The target was the UPF0102 protein COU75_02445 from Candidatus Peregrinibacteria.

Target sequence: MNHISVGKHGEALAVAYLRGIDYKIYRRNIRLGRDEIDIIAYDTIQRTLVFVEVKTRSRFDADFLPALGLTPRKKRALKRAAWKWMKDHEYDAPWRIDGIFVIGSKVFRHIRQMQ

Starting nanobody, numbered sequentially along the chain: EVQLVESGGGLVQAGDSLRLSCTASGRTSPIDIAAWFRQAPGKEREFVSVINLDLGATDYADSVRGRFSISADSAKNTVYLQMNSLKPEDTAVYYCAVDFADYVDGLSVGSGEFHWGQGTQVTVSS

The two are predicted to dock like this:
Amino acid sequence: MNHISVGKHGEALAVAYLRGIDYKIYRRNIRLGRDEIDIIAYDTIQRTLVFVEVKTRSRFDADFLPALGLTPRKKRALKRAAWKWMKDHEYDAPWRIDGIFVIGSKVFRHIRQMQ
Amino acid sequence: EVQLVESGGGLVQAGDSLRLSCTASGRTSPIDIAAWFRQAPGKEREFVSVINLDLGATDYADSVRGRFSISADSAKNTVYLQMNSLKPEDTAVYYCAVDFADYVDGLSVGSGEFHWGQGTQVTVSS
């Protein structure tokens, strides 16, 4: 078995987690030119469109702490993709970016509004 | 400013237990993530344990799993590491690291900026 499935496993866990906290999943794995969005969801409690980046690691290691966030470059790329998607779909209501961090088989961290 | 004070270290014999504490001061925000790391002389700093206080998730390095337990007291802004069945290989300076919760419009967001304590020495004699 040589399929690289860690990222797909991590996204599946993130989807299940988000559904469990009353998000509705609209899209997965969207490509907009060179930009990618892992999950587009709607936070039904905050009534906000959410663009979600999922980062997956198999285990903790010495470099773990920096991996619990997104680099400024990745944040800018995700915001650019979100803007493009919203423009294309004529969406002009509240929105945000979330990060979900999966370690092994668990959602370990959910950062709302990553800027 | 933010200060983290580790305590509870000392000299013990193999098989003994110790409980480390890490208390945060200088910030009113609650702790979001706390971790313990350790560094033995001449070695790289290594991960020991982590807790996410918002989600309740924990994890441990394989070398300590089943012997160490991480916990927290949010009211005291304090994180603990219970270390049981200590071995000489556990000898190190133990550091806590924490990331505080920030809030924007009532939403909890992590800052991504970890603060580190100055460390507490644990020495386990055979």

All structures and binding effects described here were computed, not measured.

The first mutant changed the binder's L to V at position 55 in CDR2 and V to I at position 109 in CDR3, and its predicted affinity fell. Both edits kept the side chains hydrophobic. Neither this mutant nor the starting design settled into a reliable pose, so no contact could explain the difference.

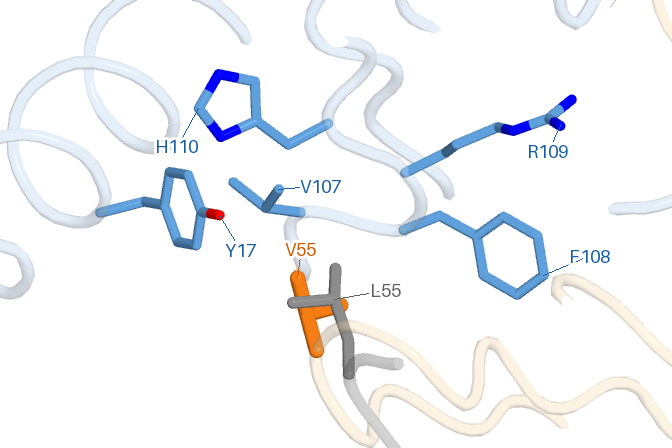
L to V at position 55 near target Y17 and V107 to H110, with the old side chain gray, the new one orange and target residues blue. Here and below, any dashes link polar atoms that lie close in one sampled model; the text counts only contacts that most of the models share.

Calculations indicated that V to S at position 50 with T to P at position 58 disfavored complex formation. These CDR2 edits added a hydroxyl and constrained the backbone, respectively, but the binder's placement remained uncertain.

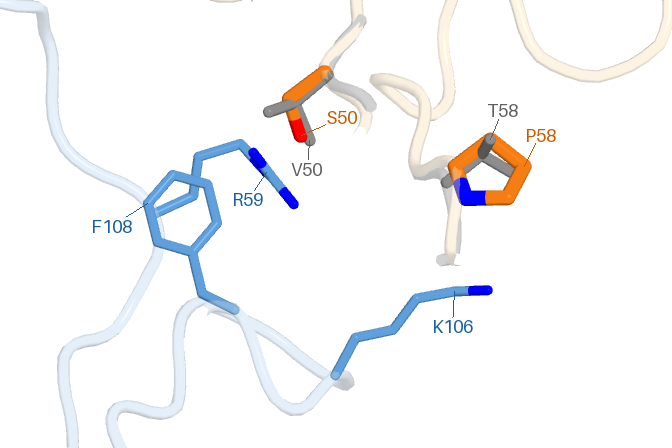
V to S at position 50 and T to P at position 58 near target R59, K106 and F108, with the old binder laid onto the new pose.

When N to E at position 52 in CDR2 and S to A at position 108 in CDR3 were introduced, predicted binding declined. Without a dependable pose, neither the added charge nor the lost hydroxyl could be tied to the result.

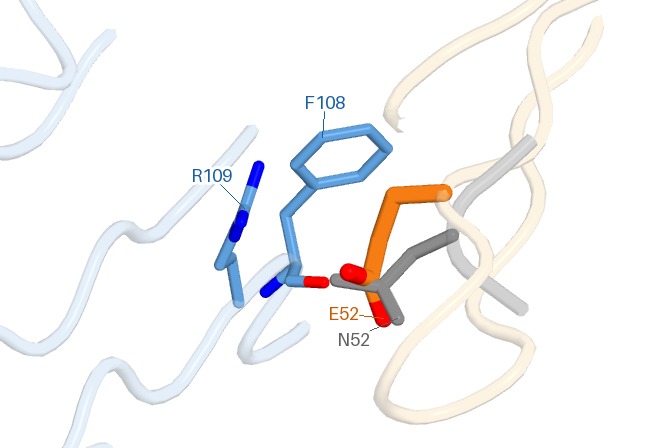
N to E at position 52 near target F108 and R109.

V to L at position 104 with F to L at position 114, both in CDR3, lost to the starting design in predicted binding. One side chain grew and the other gave up its aromatic ring, but the interface was again unresolved.

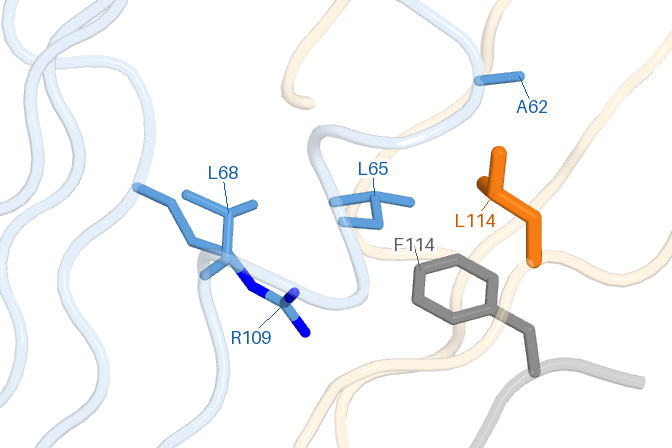
F to L at position 114 near target A62, L65, L68 and R109.

The mutant with V to L at position 50 in CDR2 and L to Y at position 107 in CDR3 had lower predicted affinity. The larger side chains produced no trustworthy pose, and the starting design remained the best design so far.

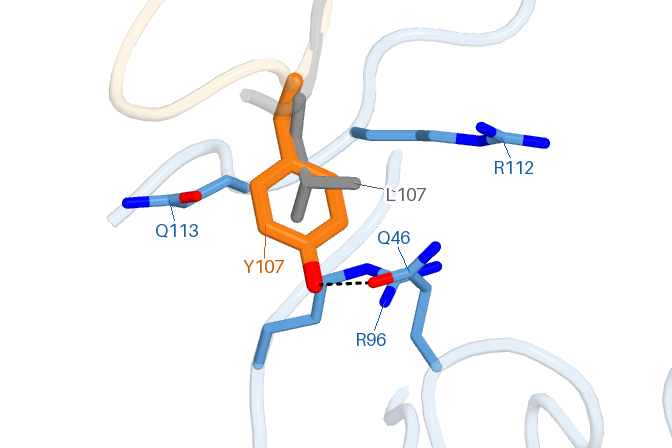
L to Y at position 107 near target Q46, R96, R112 and Q113.

By calculation, S to Q at position 108 with G to A at position 110 favored complex formation. A credible pose now emerged, in which the binder's Q108 grazed the target's R112 and its A110 packed against the target's I111. Alanine adds a methyl group and restricts the backbone, which may have steadied CDR3, although the two effects were not separated. Both edits were carried forward.

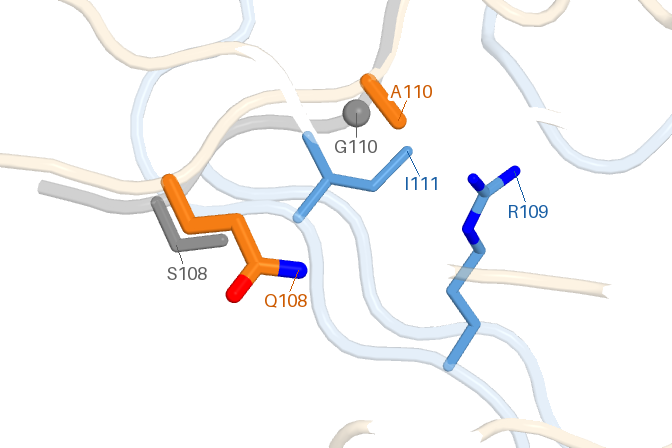
G to A at position 110 and S to Q at position 108 near target R109 and I111.

With A to I at position 101 and V to D at position 109, both in CDR3, predicted binding improved greatly. Position 101 made no lasting target contact before or after. The binder's V109 had only brushed the target's R112 and Q113, whereas D109 formed a salt bridge with the target's K75. Binder F37, F47 and V50 also gained packing against target F64, while binder D62 lost a salt bridge to target R59. The new charge pair and hydrophobic packing plausibly outweighed that loss. Both edits were kept.

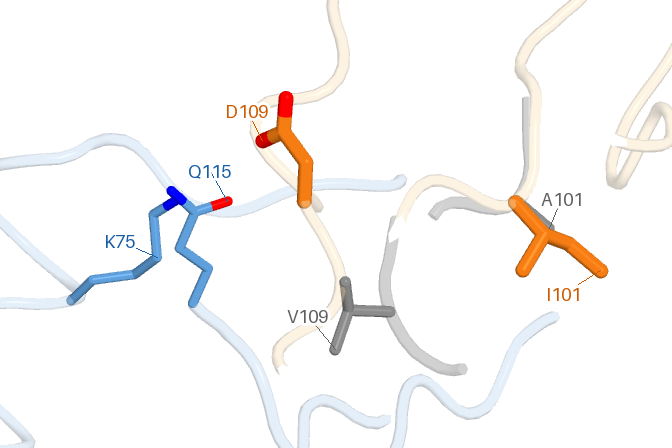
V to D at position 109 and A to I at position 101 with target K75 and Q115, the old binder laid onto the new pose.

I to D at position 31 in CDR1 with D to V at position 105 in CDR3 fell far behind the best design so far in predicted binding. Neither original residue had touched the target consistently, yet the mutant lost its defined pose. Direct contacts did not explain this, though altered loop shape might.

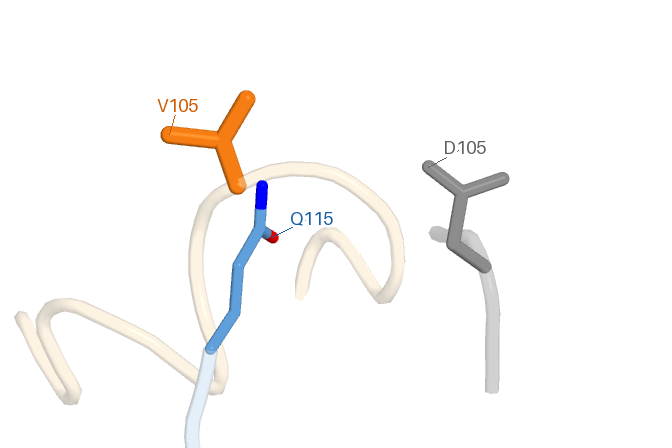
D to V at position 105 near target Q115, with the mutant laid onto the earlier design's pose.

The mutant with D to E at position 59 in CDR2 and Y to V at position 103 in CDR3 gained predicted affinity. The binder's E59 preserved the packing of D59 against target F60 and added a salt bridge to target K106, probably because glutamate reaches one carbon farther. Position 103 had no stable contact either way, though an indirect contribution remained possible. Both edits were carried forward.

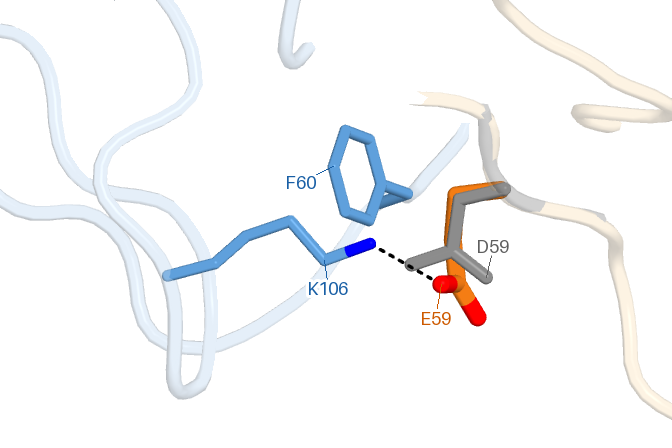
D to E at position 59 with target F60 and K106.

Calculations indicated that E to D at position 59 with D to V at position 109 strongly disfavored complex formation. These reversions removed both salt bridges, to target K106 and K75. Binder D59 still packed on target F60, but V109 merely skimmed target Q113. Target Q115 lost its packing with binder positions 107 and 109, and binder Q108 lost hydrogen bonds to the backbone of target R112 and Q113. This supported the value of the two acidic residues together, without apportioning it.

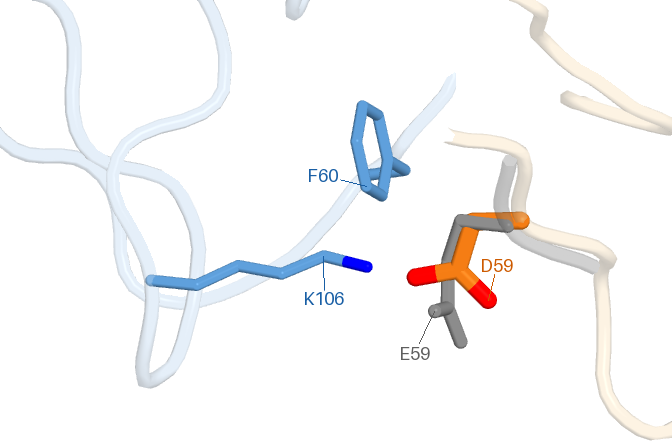
E to D at position 59 with target F60 and K106.

When D to W at position 32 in CDR1 and L to F at position 55 in CDR2 were introduced, predicted binding dropped sharply. Binder W32 packed on target L65, L68 and R109 but could not keep the salt bridge that D32 had made with R109. Position 55 moved from target R109 to Y17, V107, F108 and H110. Binder I33 left target L68 and R109 for F60, and binder F37 left target F64 for D61. The new aromatic contacts apparently could not repay the lost charge pair and displaced packing.

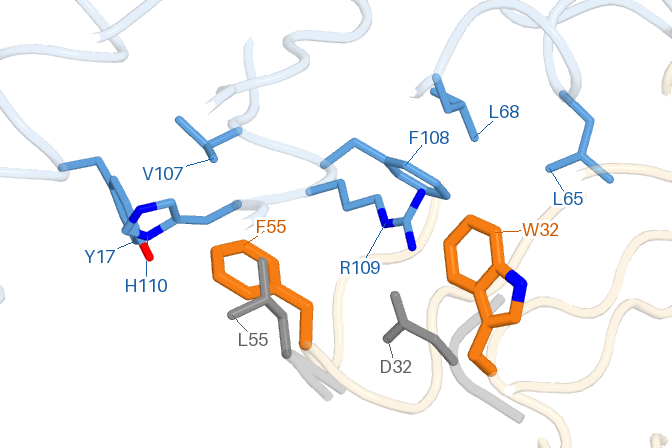
L to F at position 55 and D to W at position 32 with target Y17, L65, L68 and V107 to H110.

I to Y at position 33 in CDR1 with L to M at position 107 in CDR3 trailed the best design so far by a wide margin in predicted binding. Binder Y33 retained packing on target L68, F108 and R109, adding packing and a hydrogen bond at target L65. Position 107 shifted from target Q113 and Q115 to R112, Q113 and M114. However, binder F37 and F47 both lost target F64, and F47 also lost D61, suggesting that the replacements pushed the framework away.

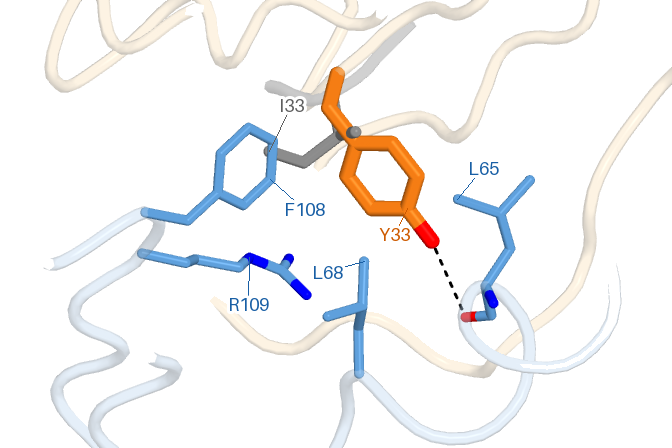
I to Y at position 33 with target L65, L68, F108 and R109.

The mutant with L to N at position 107 and G to L at position 112, both in CDR3, showed reduced predicted affinity. Polar N107 traded the binder's packing on target Q113 and Q115 for glancing contact with Q113 and M114. Binder L112 packed on target G69 and L70, where glycine had only grazed L65, P66 and G69. Binder Q108 gained packing on target R112, but binder A110 lost its backbone hydrogen bond with target L70, perhaps because the leucine crowded the loop.

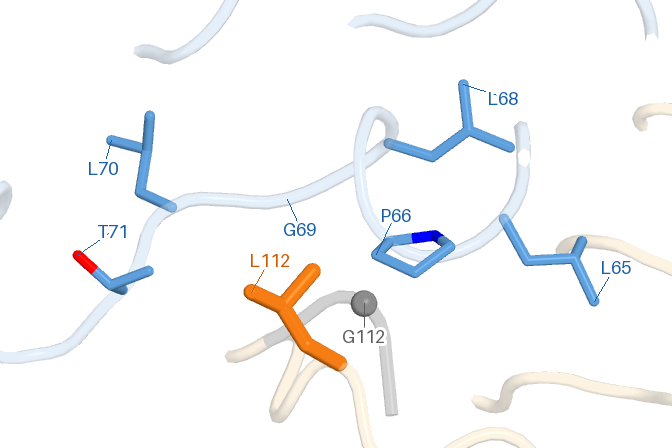
G to L at position 112 with target L65, P66 and L68 to T71.

By calculation, A to D at position 57 in CDR2 with D to N at position 99 in CDR3 disfavored complex formation. Binder position 57 still packed on target F108, but now placed a charge beside the ring. Neutral N99 hardly met target R109, with which D99 had formed a salt bridge. Either edit could have been costly. Binder E59 gained packing on target K106, while binder F114 lost target L68.

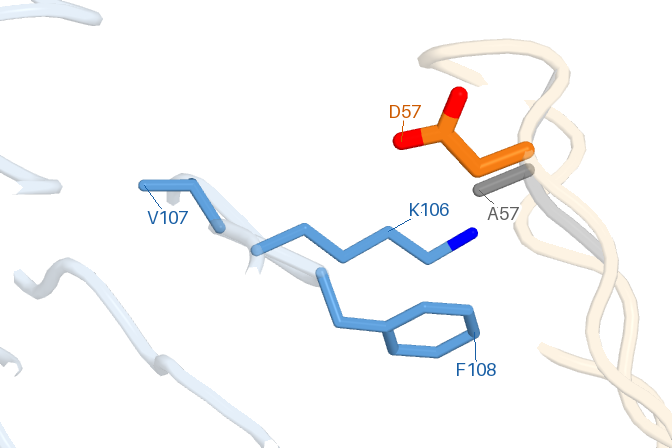
A to D at position 57 with target K106, V107 and F108.

With N to Y at position 52 in CDR2 and V to Q at position 104 in CDR3, predicted binding declined steeply, and the pose became unreliable. Binder N52 had packed on target F108 and hydrogen-bonded to its backbone, whereas binder V104 had scarcely reached target Q115. A bulky ring replacing the small hydrogen-bonding amide seemed the likelier cause, although it was not tested alone.

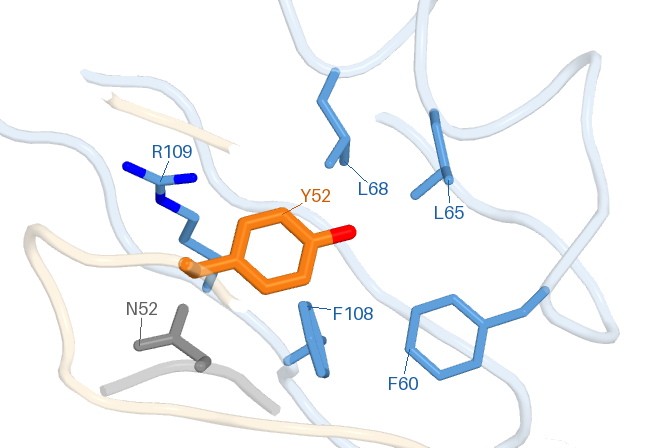
N to Y at position 52 with target F60, L65, L68, F108 and R109.

T to V at position 58 in CDR2 with V to S at position 104 in CDR3 roughly tied with the best design so far in predicted binding. Binder position 58 exchanged a backbone hydrogen bond to target K106 for a faint contact, and position 104 lost its marginal contact with target Q115. Binder E59 gained packing on target K106, while binder I33 lost target L68. These changes were apparently minor or offsetting, and the edits were not kept.

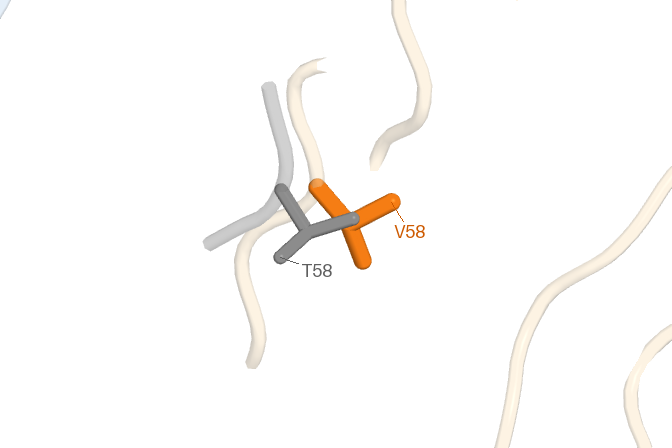
T to V at position 58, with no target residue close enough to be drawn.

The best design overall carried E59, I101, V103, Q108, D109 and A110. Its predicted binding was far better than that of the starting design, and its interface was modelled with moderate confidence.

Final sequence: EVQLVESGGGLVQAGDSLRLSCTASGRTSPIDIAAWFRQAPGKEREFVSVINLDLGATEYADSVRGRFSISADSAKNTVYLQMNSLKPEDTAVYYCAVDFIDVVDGLQDASGEFHWGQGTQVTVSS

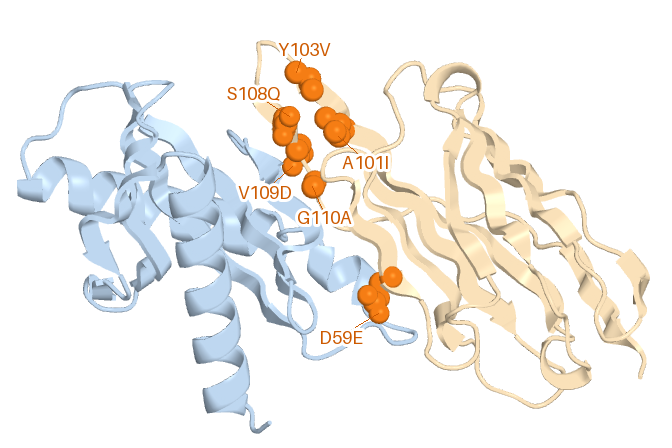
The final complex, with the target pale blue, the binder pale orange and side chains that differ from the start as orange spheres.

The predictions favored acidic binder residues facing the target's basic ones: D32 and D99 at R109, the longer E59 at K106, and D109 at K75. They also favored hydrophobic packing, with binder F37, F47 and V50 around target F64, and binder I33, F114 and W116 across target L65 and L68. Small side chains, N52 and A57, suited target F108. In CDR3, binder L107 packed on target Q113 and Q115, Q108 hydrogen-bonded to the backbone of target R112, Q113 and Q115, and A110 paired its backbone with target L70.

Because edits came in pairs, these preferences remained inferences. The predictions argued against removing the salt bridges or adding bulk at binder positions 32, 33, 52, 55 and 112, where new contacts, when resolved, came at the expense of existing ones.